The target was a MoaD/ThiS family protein from Thermoplasmata.

Target sequence: MITVKFYGKLRQLLGSEIKIEEEMKSIEDLLRFLAEKNENIKKLKEHLIFSINQKQASLHDEIKDGDEVSVFLPPTGG

Starting binder: MSRQQQIEEMLDEALRIIAEIARGRASRRTVRRRARLVRRVMRWPSRREMREIREMLQIIARLLGQYLSQ

Predicted structure:
Amino acid sequence: MITVKFYGKLRQLLGSEIKIEEEMKSIEDLLRFLAEKNENIKKLKEHLIFSINQKQASLHDEIKDGDEVSVFLPPTGG
Amino acid sequence: MSRQQQIEEMLDEALRIIAEIARGRASRRTVRRRARLVRRVMRWPSRREMREIREMLQIIARLLGQYLSQ
């Protein structure tokens, strides 16, 4: 089971956190799972920032049981 | 502009810089400058309704610090 926390405007789309019991091997797998649940994620996926246990992560980074993943959406302007 | 608005704008810019790090386009000077600002803001008193912002500040500060330590 992993915990996924959302920050900023993502909370309005996905809530503050979810717990996932399904097998997630990588950030890429997590992103696919989220995109199936919320179509807006497909539009945002290239802009999302991820961390695993407060370390910056990329799409290919592994997720382990018990990990905490944080998801951020940086602004487009500004 | 309120203090909360100032913090939110600072966080938005810090997130943009973190995205540039992921793309290999960040400069160490820019990252260092933003990291100092984030750490200064983390010292401000906070209210319970600002807990989400404080959590973001902690994570952002760590990500910026990890880049600078390399």

Every structure here, and every gain, loss or tie in binding, was estimated by computation and not measured.

Trial 1 was Ile59Phe, in the binder's third helix, where the isoleucine lay against target Tyr7, Gln54 and Phe72. Computed binding went down sharply, and the variant could not be placed on the target with confidence. A rigid ring was probably too bulky for the space beside those two aromatics.

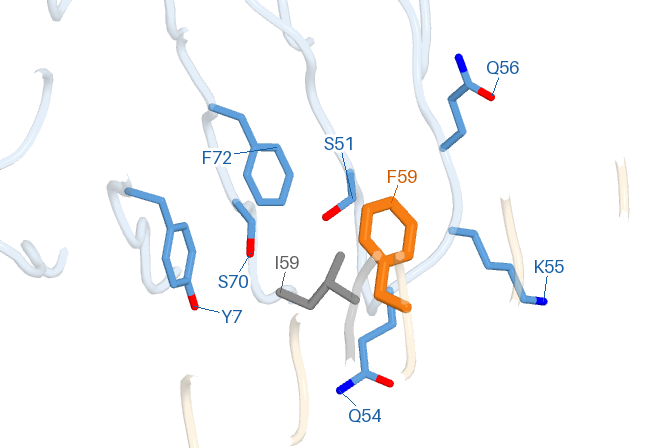
Ile59Phe is shown near target Tyr7, Gln54 and Phe72, with the old side chain in gray, the new one in orange and target residues in blue. The close-ups each come from a single predicted structure, whose polar contacts are dashed; only those that persist from model to model count as bonds in the text.

Trial 2 put a different residue at the same spot with Ile59Thr. This was expected to be a weaker binder than the starting design, and its pose was uncertain. Threonine keeps isoleucine's branching but is shorter and polar, so it likely covered the aromatic patch less well.

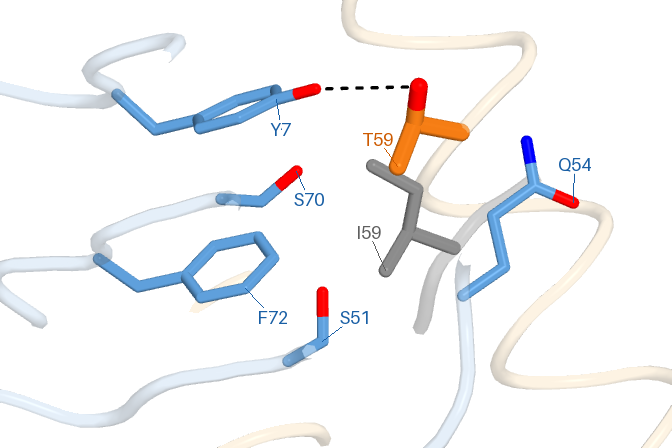
Ile59Thr is shown with target Tyr7, Gln54 and Phe72.

Trial 3 combined Asp12Ala + Arg16Glu + Gln66Gly. In the first helix, Asp12 and Arg16 rested on target Pro75; in the third, Gln66 touched target Lys55 and hydrogen-bonded to the Gln54 backbone. The set was expected to hurt, and no reliable complex emerged. Contacts at both edges of the interface may have suffered, but no single swap could be blamed.

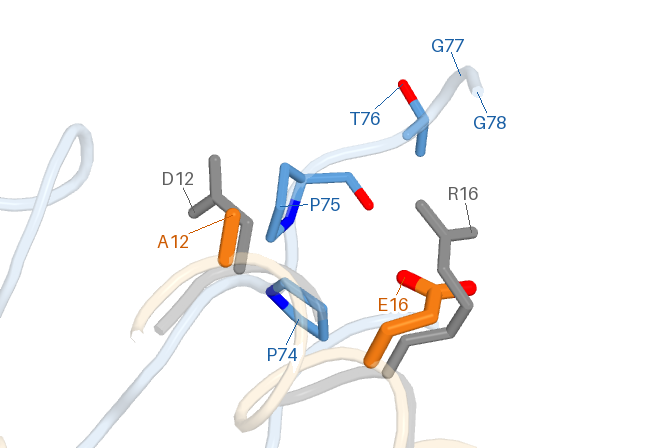
Asp12Ala and Arg16Glu are shown beside target Pro74, Pro75 and Thr76.

Trial 4 was Glu13Tyr + Leu15Trp, both in the first helix. Glu13 had no lasting target contact, whereas Leu15 sat among target Ile49, Phe72 and Pro74. The pair was far inferior by the score and left the pose in doubt. Crowding by tryptophan was a plausible cause, though it was not tested alone.

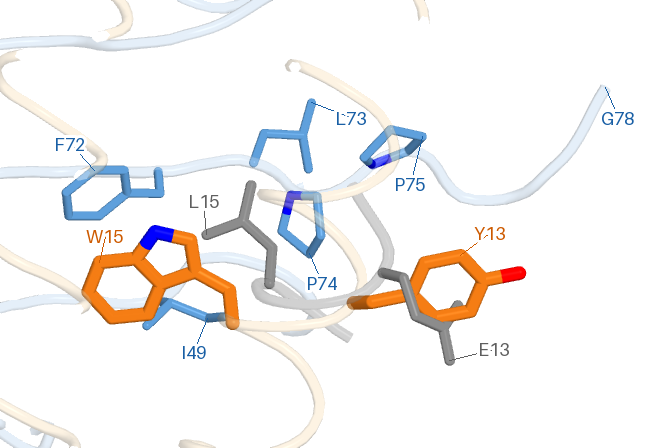
Glu13Tyr and Leu15Trp are shown with target Ile49, Phe72 and Pro74.

Trial 5 brought together Glu13Asn + Ala22Leu + Glu52Asn. Glu13 was off the interface, and Ala22, further along the first helix, just grazed target Gln56. Glu52, in the third, formed a salt bridge with target Arg11 and a hydrogen bond to the Gly8 backbone. Computed binding went down, with no dependable pose. Neutral asparagine cannot form that salt bridge, which may have contributed.

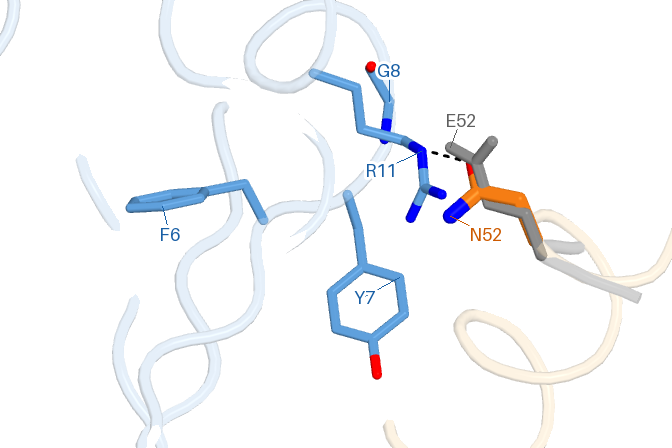
Glu52Asn is shown near target Tyr7, Gly8 and Arg11.

Trial 6 was Ile21Leu + Glu52Gly + Leu63Tyr. Ile21 only brushed target Gln56, Glu52 paired with target Arg11, and Leu63 leaned on target Lys55 and Gln56. The variant was expected to be a much weaker binder, and its position on the target was unclear. Glycine removes the charge and tends to loosen a helix, while tyrosine adds bulk; either could have mattered.

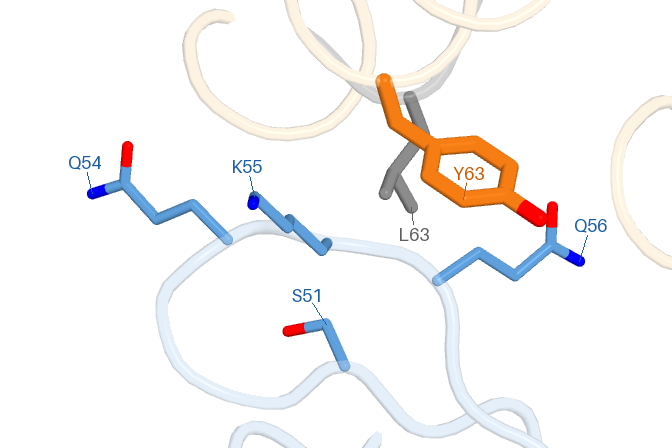
Leu63Tyr, laid onto the earlier design's pose, is shown with target Gln54, Lys55 and Gln56.

Trial 7, Leu15Val + Leu63Phe, replaced the leucine by target Ile49, Phe72 and Pro74 and the one by target Lys55 and Gln56. Computed binding went down steeply, and no trustworthy pose remained. Both new residues were still hydrophobic, suggesting that shape mattered at one or both sites.

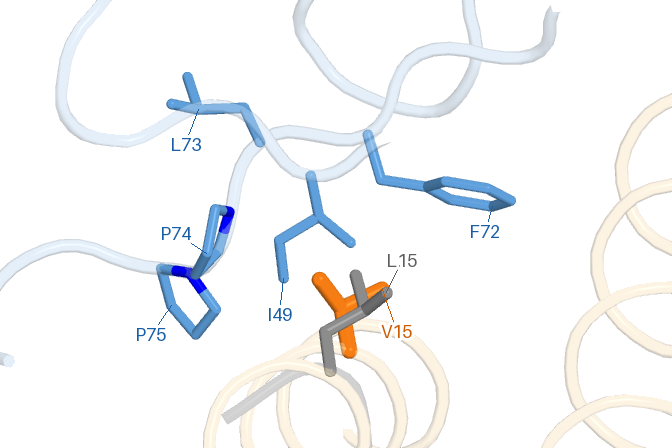
Leu15Val is shown with target Ile49, Phe72 and Pro74.

In trial 8 the swap was Ile18Leu. This first-helix isoleucine touched target Ile49, and its backbone hydrogen-bonded to target Gln56. Computed binding hardly moved, so the starting design remained the current lead. Leucine kept the hydrogen bond, which needs no particular side chain, and lost the Ile49 contact at little apparent cost.

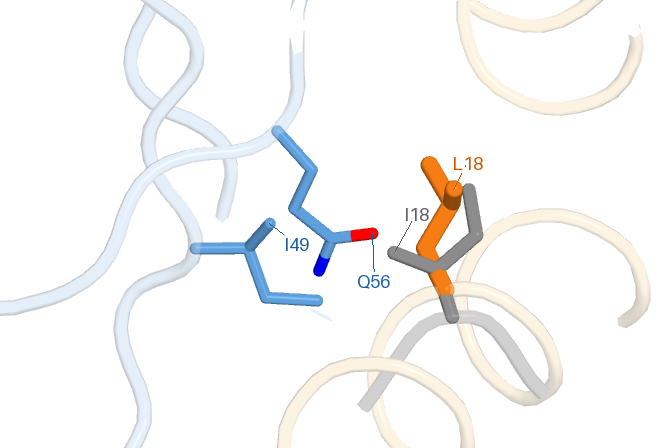
Ile18Leu is shown with target Ile49 and Gln56.

Trial 9 was Arg62Val, at a third-helix arginine that lay along target Gln54 and hydrogen-bonded to it. The swap was expected to hurt, and the complex could not be modelled reliably. Valine may have been too short to cover the glutamine, and it is also a poor helix former.

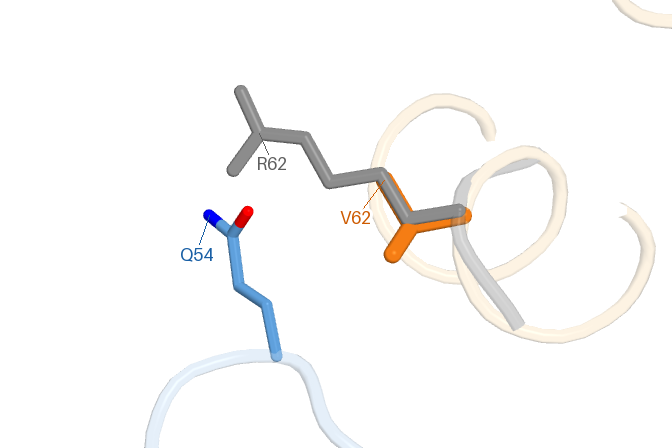
Arg62Val is shown beside target Gln54.

Trial 10 was Gln6Arg, early in the first helix, where the glutamine made no consistent contact with the target. Computed binding went up, and this variant became the current lead. The arginine stayed off the target too, so contacts did not explain the gain.

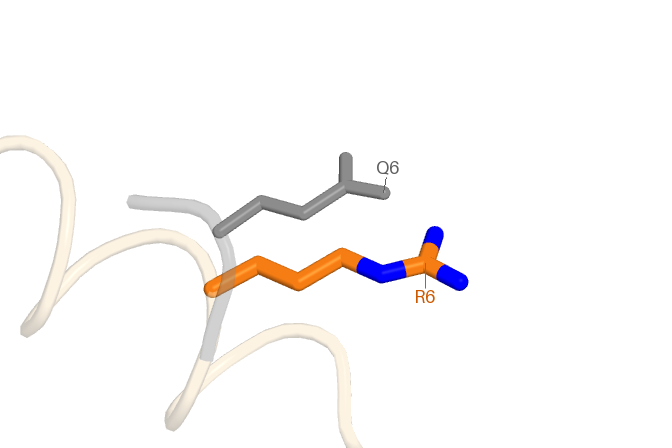
Gln6Arg is shown, with no target residue close enough to draw.

Trial 11 was Arg62Met; in the current lead, Arg62 rested on target Gln54 without the earlier hydrogen bond. The variant was inferior by the score. Methionine still reached Gln54, and binder Ala19 picked up target Pro74. However, binder Arg16 lost target Pro75, Glu55 lost target Tyr7, and Ile59 lost target Gln54, suggesting a less favorable seating of the whole binder.

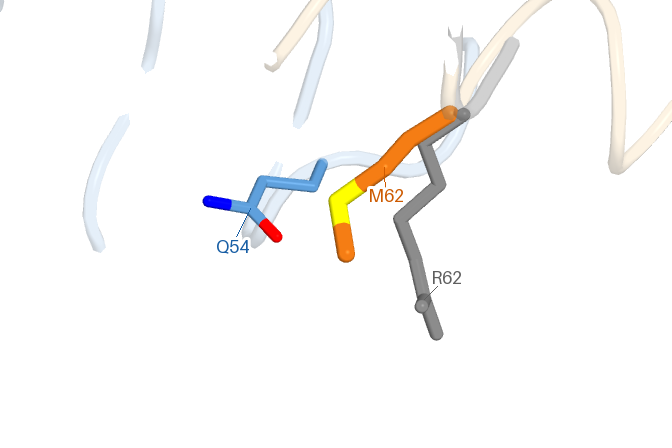
Arg62Met is shown beside target Gln54.

Trial 12 paired Ala22Met + Ile59Val. Ala22 skimmed target Gln56, and Ile59 sat against target Tyr7, Gln54 and Phe72. Together they were expected to hurt badly, and the pose became uncertain. Valine is only one carbon smaller, but the loss was consistent with a snug fit at 59; the methionine could also have been responsible.

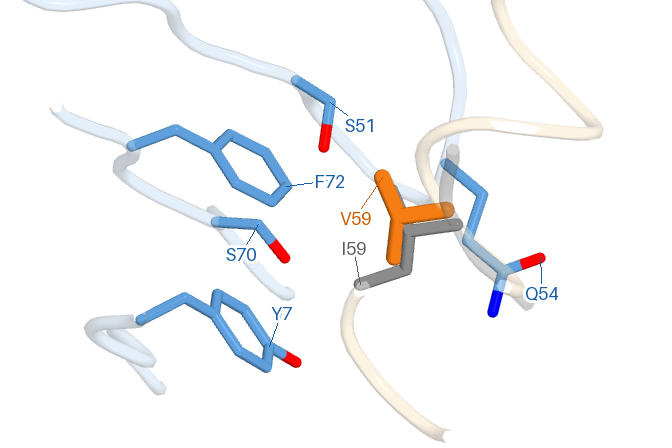
Ile59Val is shown with target Tyr7, Gln54 and Phe72.

Trial 13, Leu15Met + Ile59Thr, altered two residues that both touched target Phe72. It was expected to be a far weaker binder than the current lead and had no convincing pose. Threonine had already been unfavorable alone, so the result said little about methionine at 15.

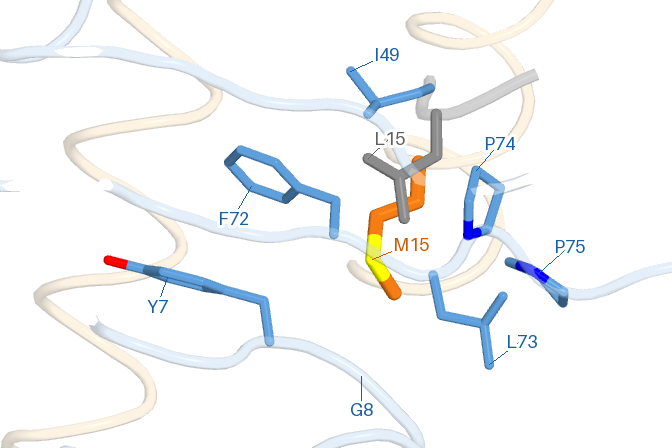
Leu15Met is shown with target Ile49, Phe72 and Pro74.

Trial 14 was Asp12Glu + Leu15Ser + Leu63Asn. The old residues met the target at Pro75, at the Ile49, Phe72 and Pro74 patch, and at Lys55 and Gln56, respectively. Computed binding went down a long way, with no well-defined complex. Trading two leucines for polar residues probably gave up too much hydrophobic packing.

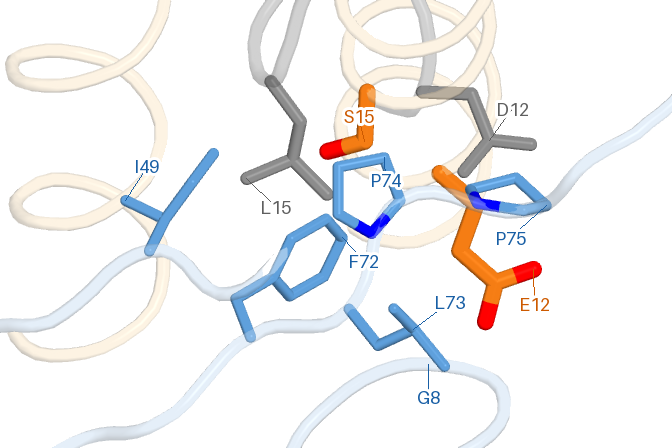
Asp12Glu and Leu15Ser are shown near target Phe72, Pro74 and Pro75.

Trial 15 combined Leu11Thr + Ala61Gly + Arg62Phe. Of the old residues, only Arg62 steadily touched the target, at Gln54. The result was far superior by the score and became the current lead. Phe62 lay on Gln54, while Thr11 and Gly61 stayed off the target. Elsewhere, binder Leu15 moved from target Pro74 to Pro75, Ile18 traded target Ile49 for Phe72, Ala19 gained target Pro74, and Met56 lost target Phe72. A flat ring might cover the glutamine better than valine or methionine did, but any of the three swaps could have driven the gain.

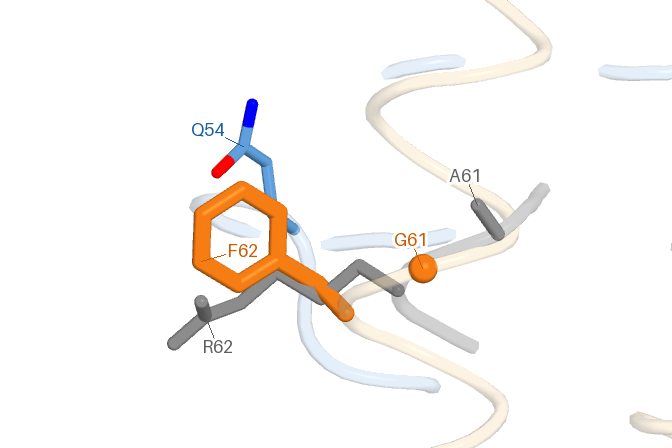
Ala61Gly and Arg62Phe are shown with target Gln54.

Trial 16 was Ala22Tyr. By then the alanine touched target Ile49, and its backbone hydrogen-bonded to target Gln56. The swap was expected to help and was carried forward. Tyrosine packed against target Ile49, Phe50 and Gln56 and hydrogen-bonded to the Phe50 backbone, although binder Gln66 lost a hydrogen bond to the target's Gln56 backbone. The ring likely filled space that alanine left open. Leucine and methionine had been tried here only alongside other swaps, so those trials had not ruled out a larger residue.

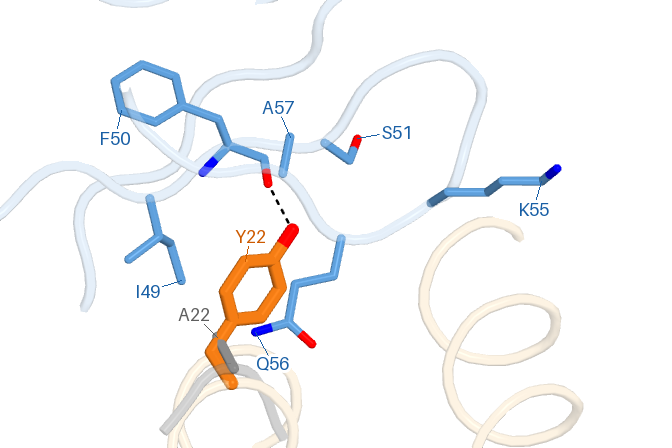
Ala22Tyr is shown with target Ile49, Phe50, Ser51 and Gln56.

Trial 17 was Gly65Ile + Leu68Phe, near the end of the third helix, where neither residue had a regular target contact. This was expected to be a stronger binder and took over as the current lead. Neither new side chain engaged the target. Replacing glycine may have steadied the helix, but the contacts offered no explanation.

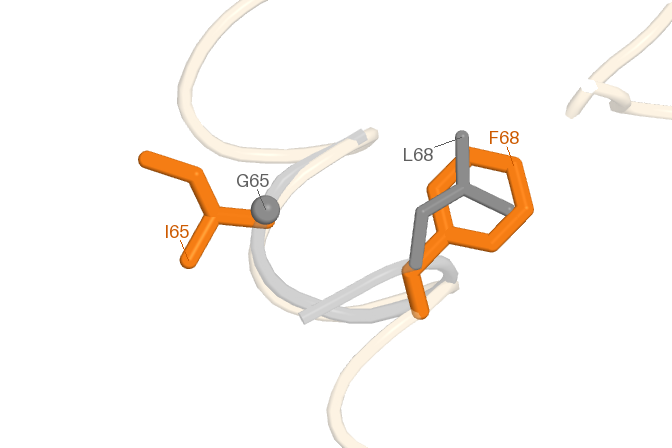
Gly65Ile and Leu68Phe are shown, with no target residue near enough to draw.

Trial 18, Tyr22Phe, removed the hydroxyl from a residue that touched target Ile49, Phe50 and Gln56 and now hydrogen-bonded to the backbones of Phe50 and Ser51. The two versions were about level by the score, and tyrosine stayed. Phenylalanine kept the packing and lost those hydrogen bonds, while its own backbone bonded to Gln56. The ring therefore seemed to supply most of the benefit.

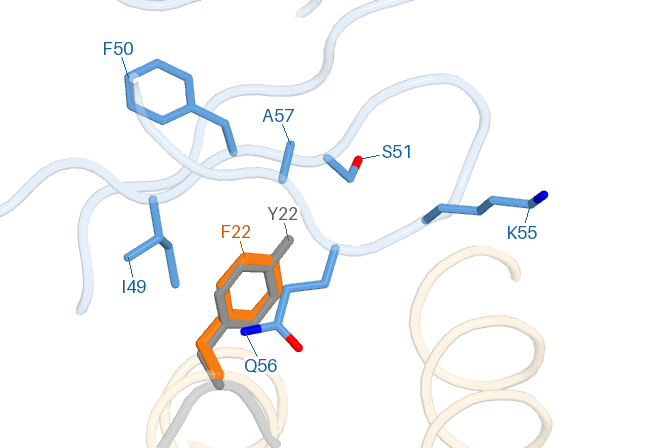
Tyr22Phe is shown with target Ile49, Phe50, Ser51 and Gln56.

Trial 19 was Asp12Asn + Leu15Tyr + Arg16Glu. All three old residues touched target Pro75, and Leu15 also met target Phe72. Computed binding went down heavily. Tyr15 spread over target Gly8 and Phe72 through Pro75, hydrogen-bonding to the Tyr7 and Gly8 backbones. But Asn12 scarcely reached Pro75 and Glu16 left the target, while binder Ala19 lost target Pro74, Glu52 lost target Tyr7, and Glu55 lost its hydrogen bond to that tyrosine. The extra contacts at 15 apparently did not offset these losses.

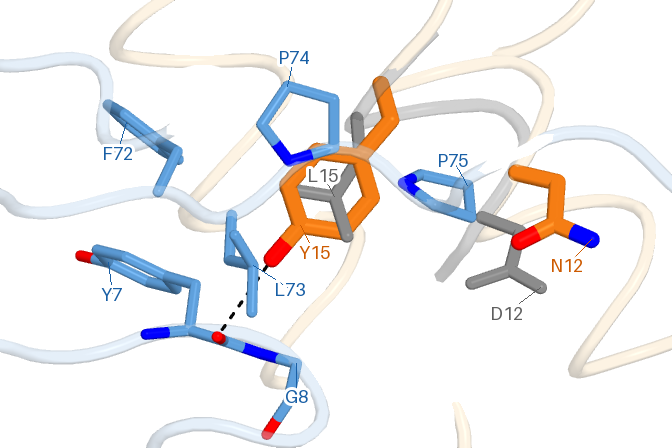
Asp12Asn and Leu15Tyr are shown with target Tyr7, Gly8, Phe72 and Pro75.

The best design overall was the one from trial 17, carrying Gln6Arg + Leu11Thr + Ala22Tyr + Ala61Gly + Arg62Phe + Gly65Ile + Leu68Phe. It was expected to be a much stronger binder than the starting design, and its interface was predicted with confidence.

Final binder: MSRQQRIEEMTDEALRIIAEIYRGRASRRTVRRRARLVRRVMRWPSRREMREIREMLQIIGFLLIQYFSQ

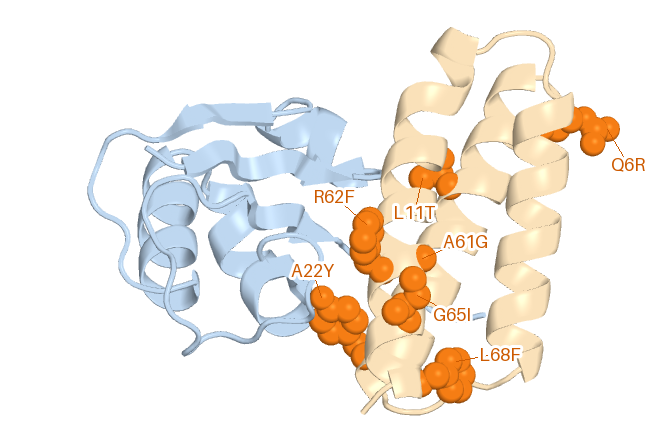
The whole final complex is shown with the target in pale blue, the binder in pale orange and the side chains that differ from the start as orange spheres.

For this target, the predictions favored a closely fitted aliphatic center: binder Ile59 against target Tyr7 and Phe72, Leu15 against target Phe72 and Pro75, and Leu63 against target Lys55 and Gln56. Binder position 18 tolerated isoleucine or leucine. Aromatic rings suited two flanking positions, with tyrosine or phenylalanine at 22 against target Ile49, Phe50 and Gln56, and, less certainly, phenylalanine at 62 over target Gln54.

The favored design also kept acidic Glu52 and Glu55 paired with target Arg11, Asp12 and Arg16 on target Pro75, and Gln66 bonded to the target's Gln54 backbone, though none was tested singly. The predictions argued against a bulkier or a smaller, polar residue at binder position 59, and against valine or methionine at 62. Every variant that replaced Leu15, Glu52 or Leu63 also lost computed binding, always with other swaps present, so those residues looked safest left alone.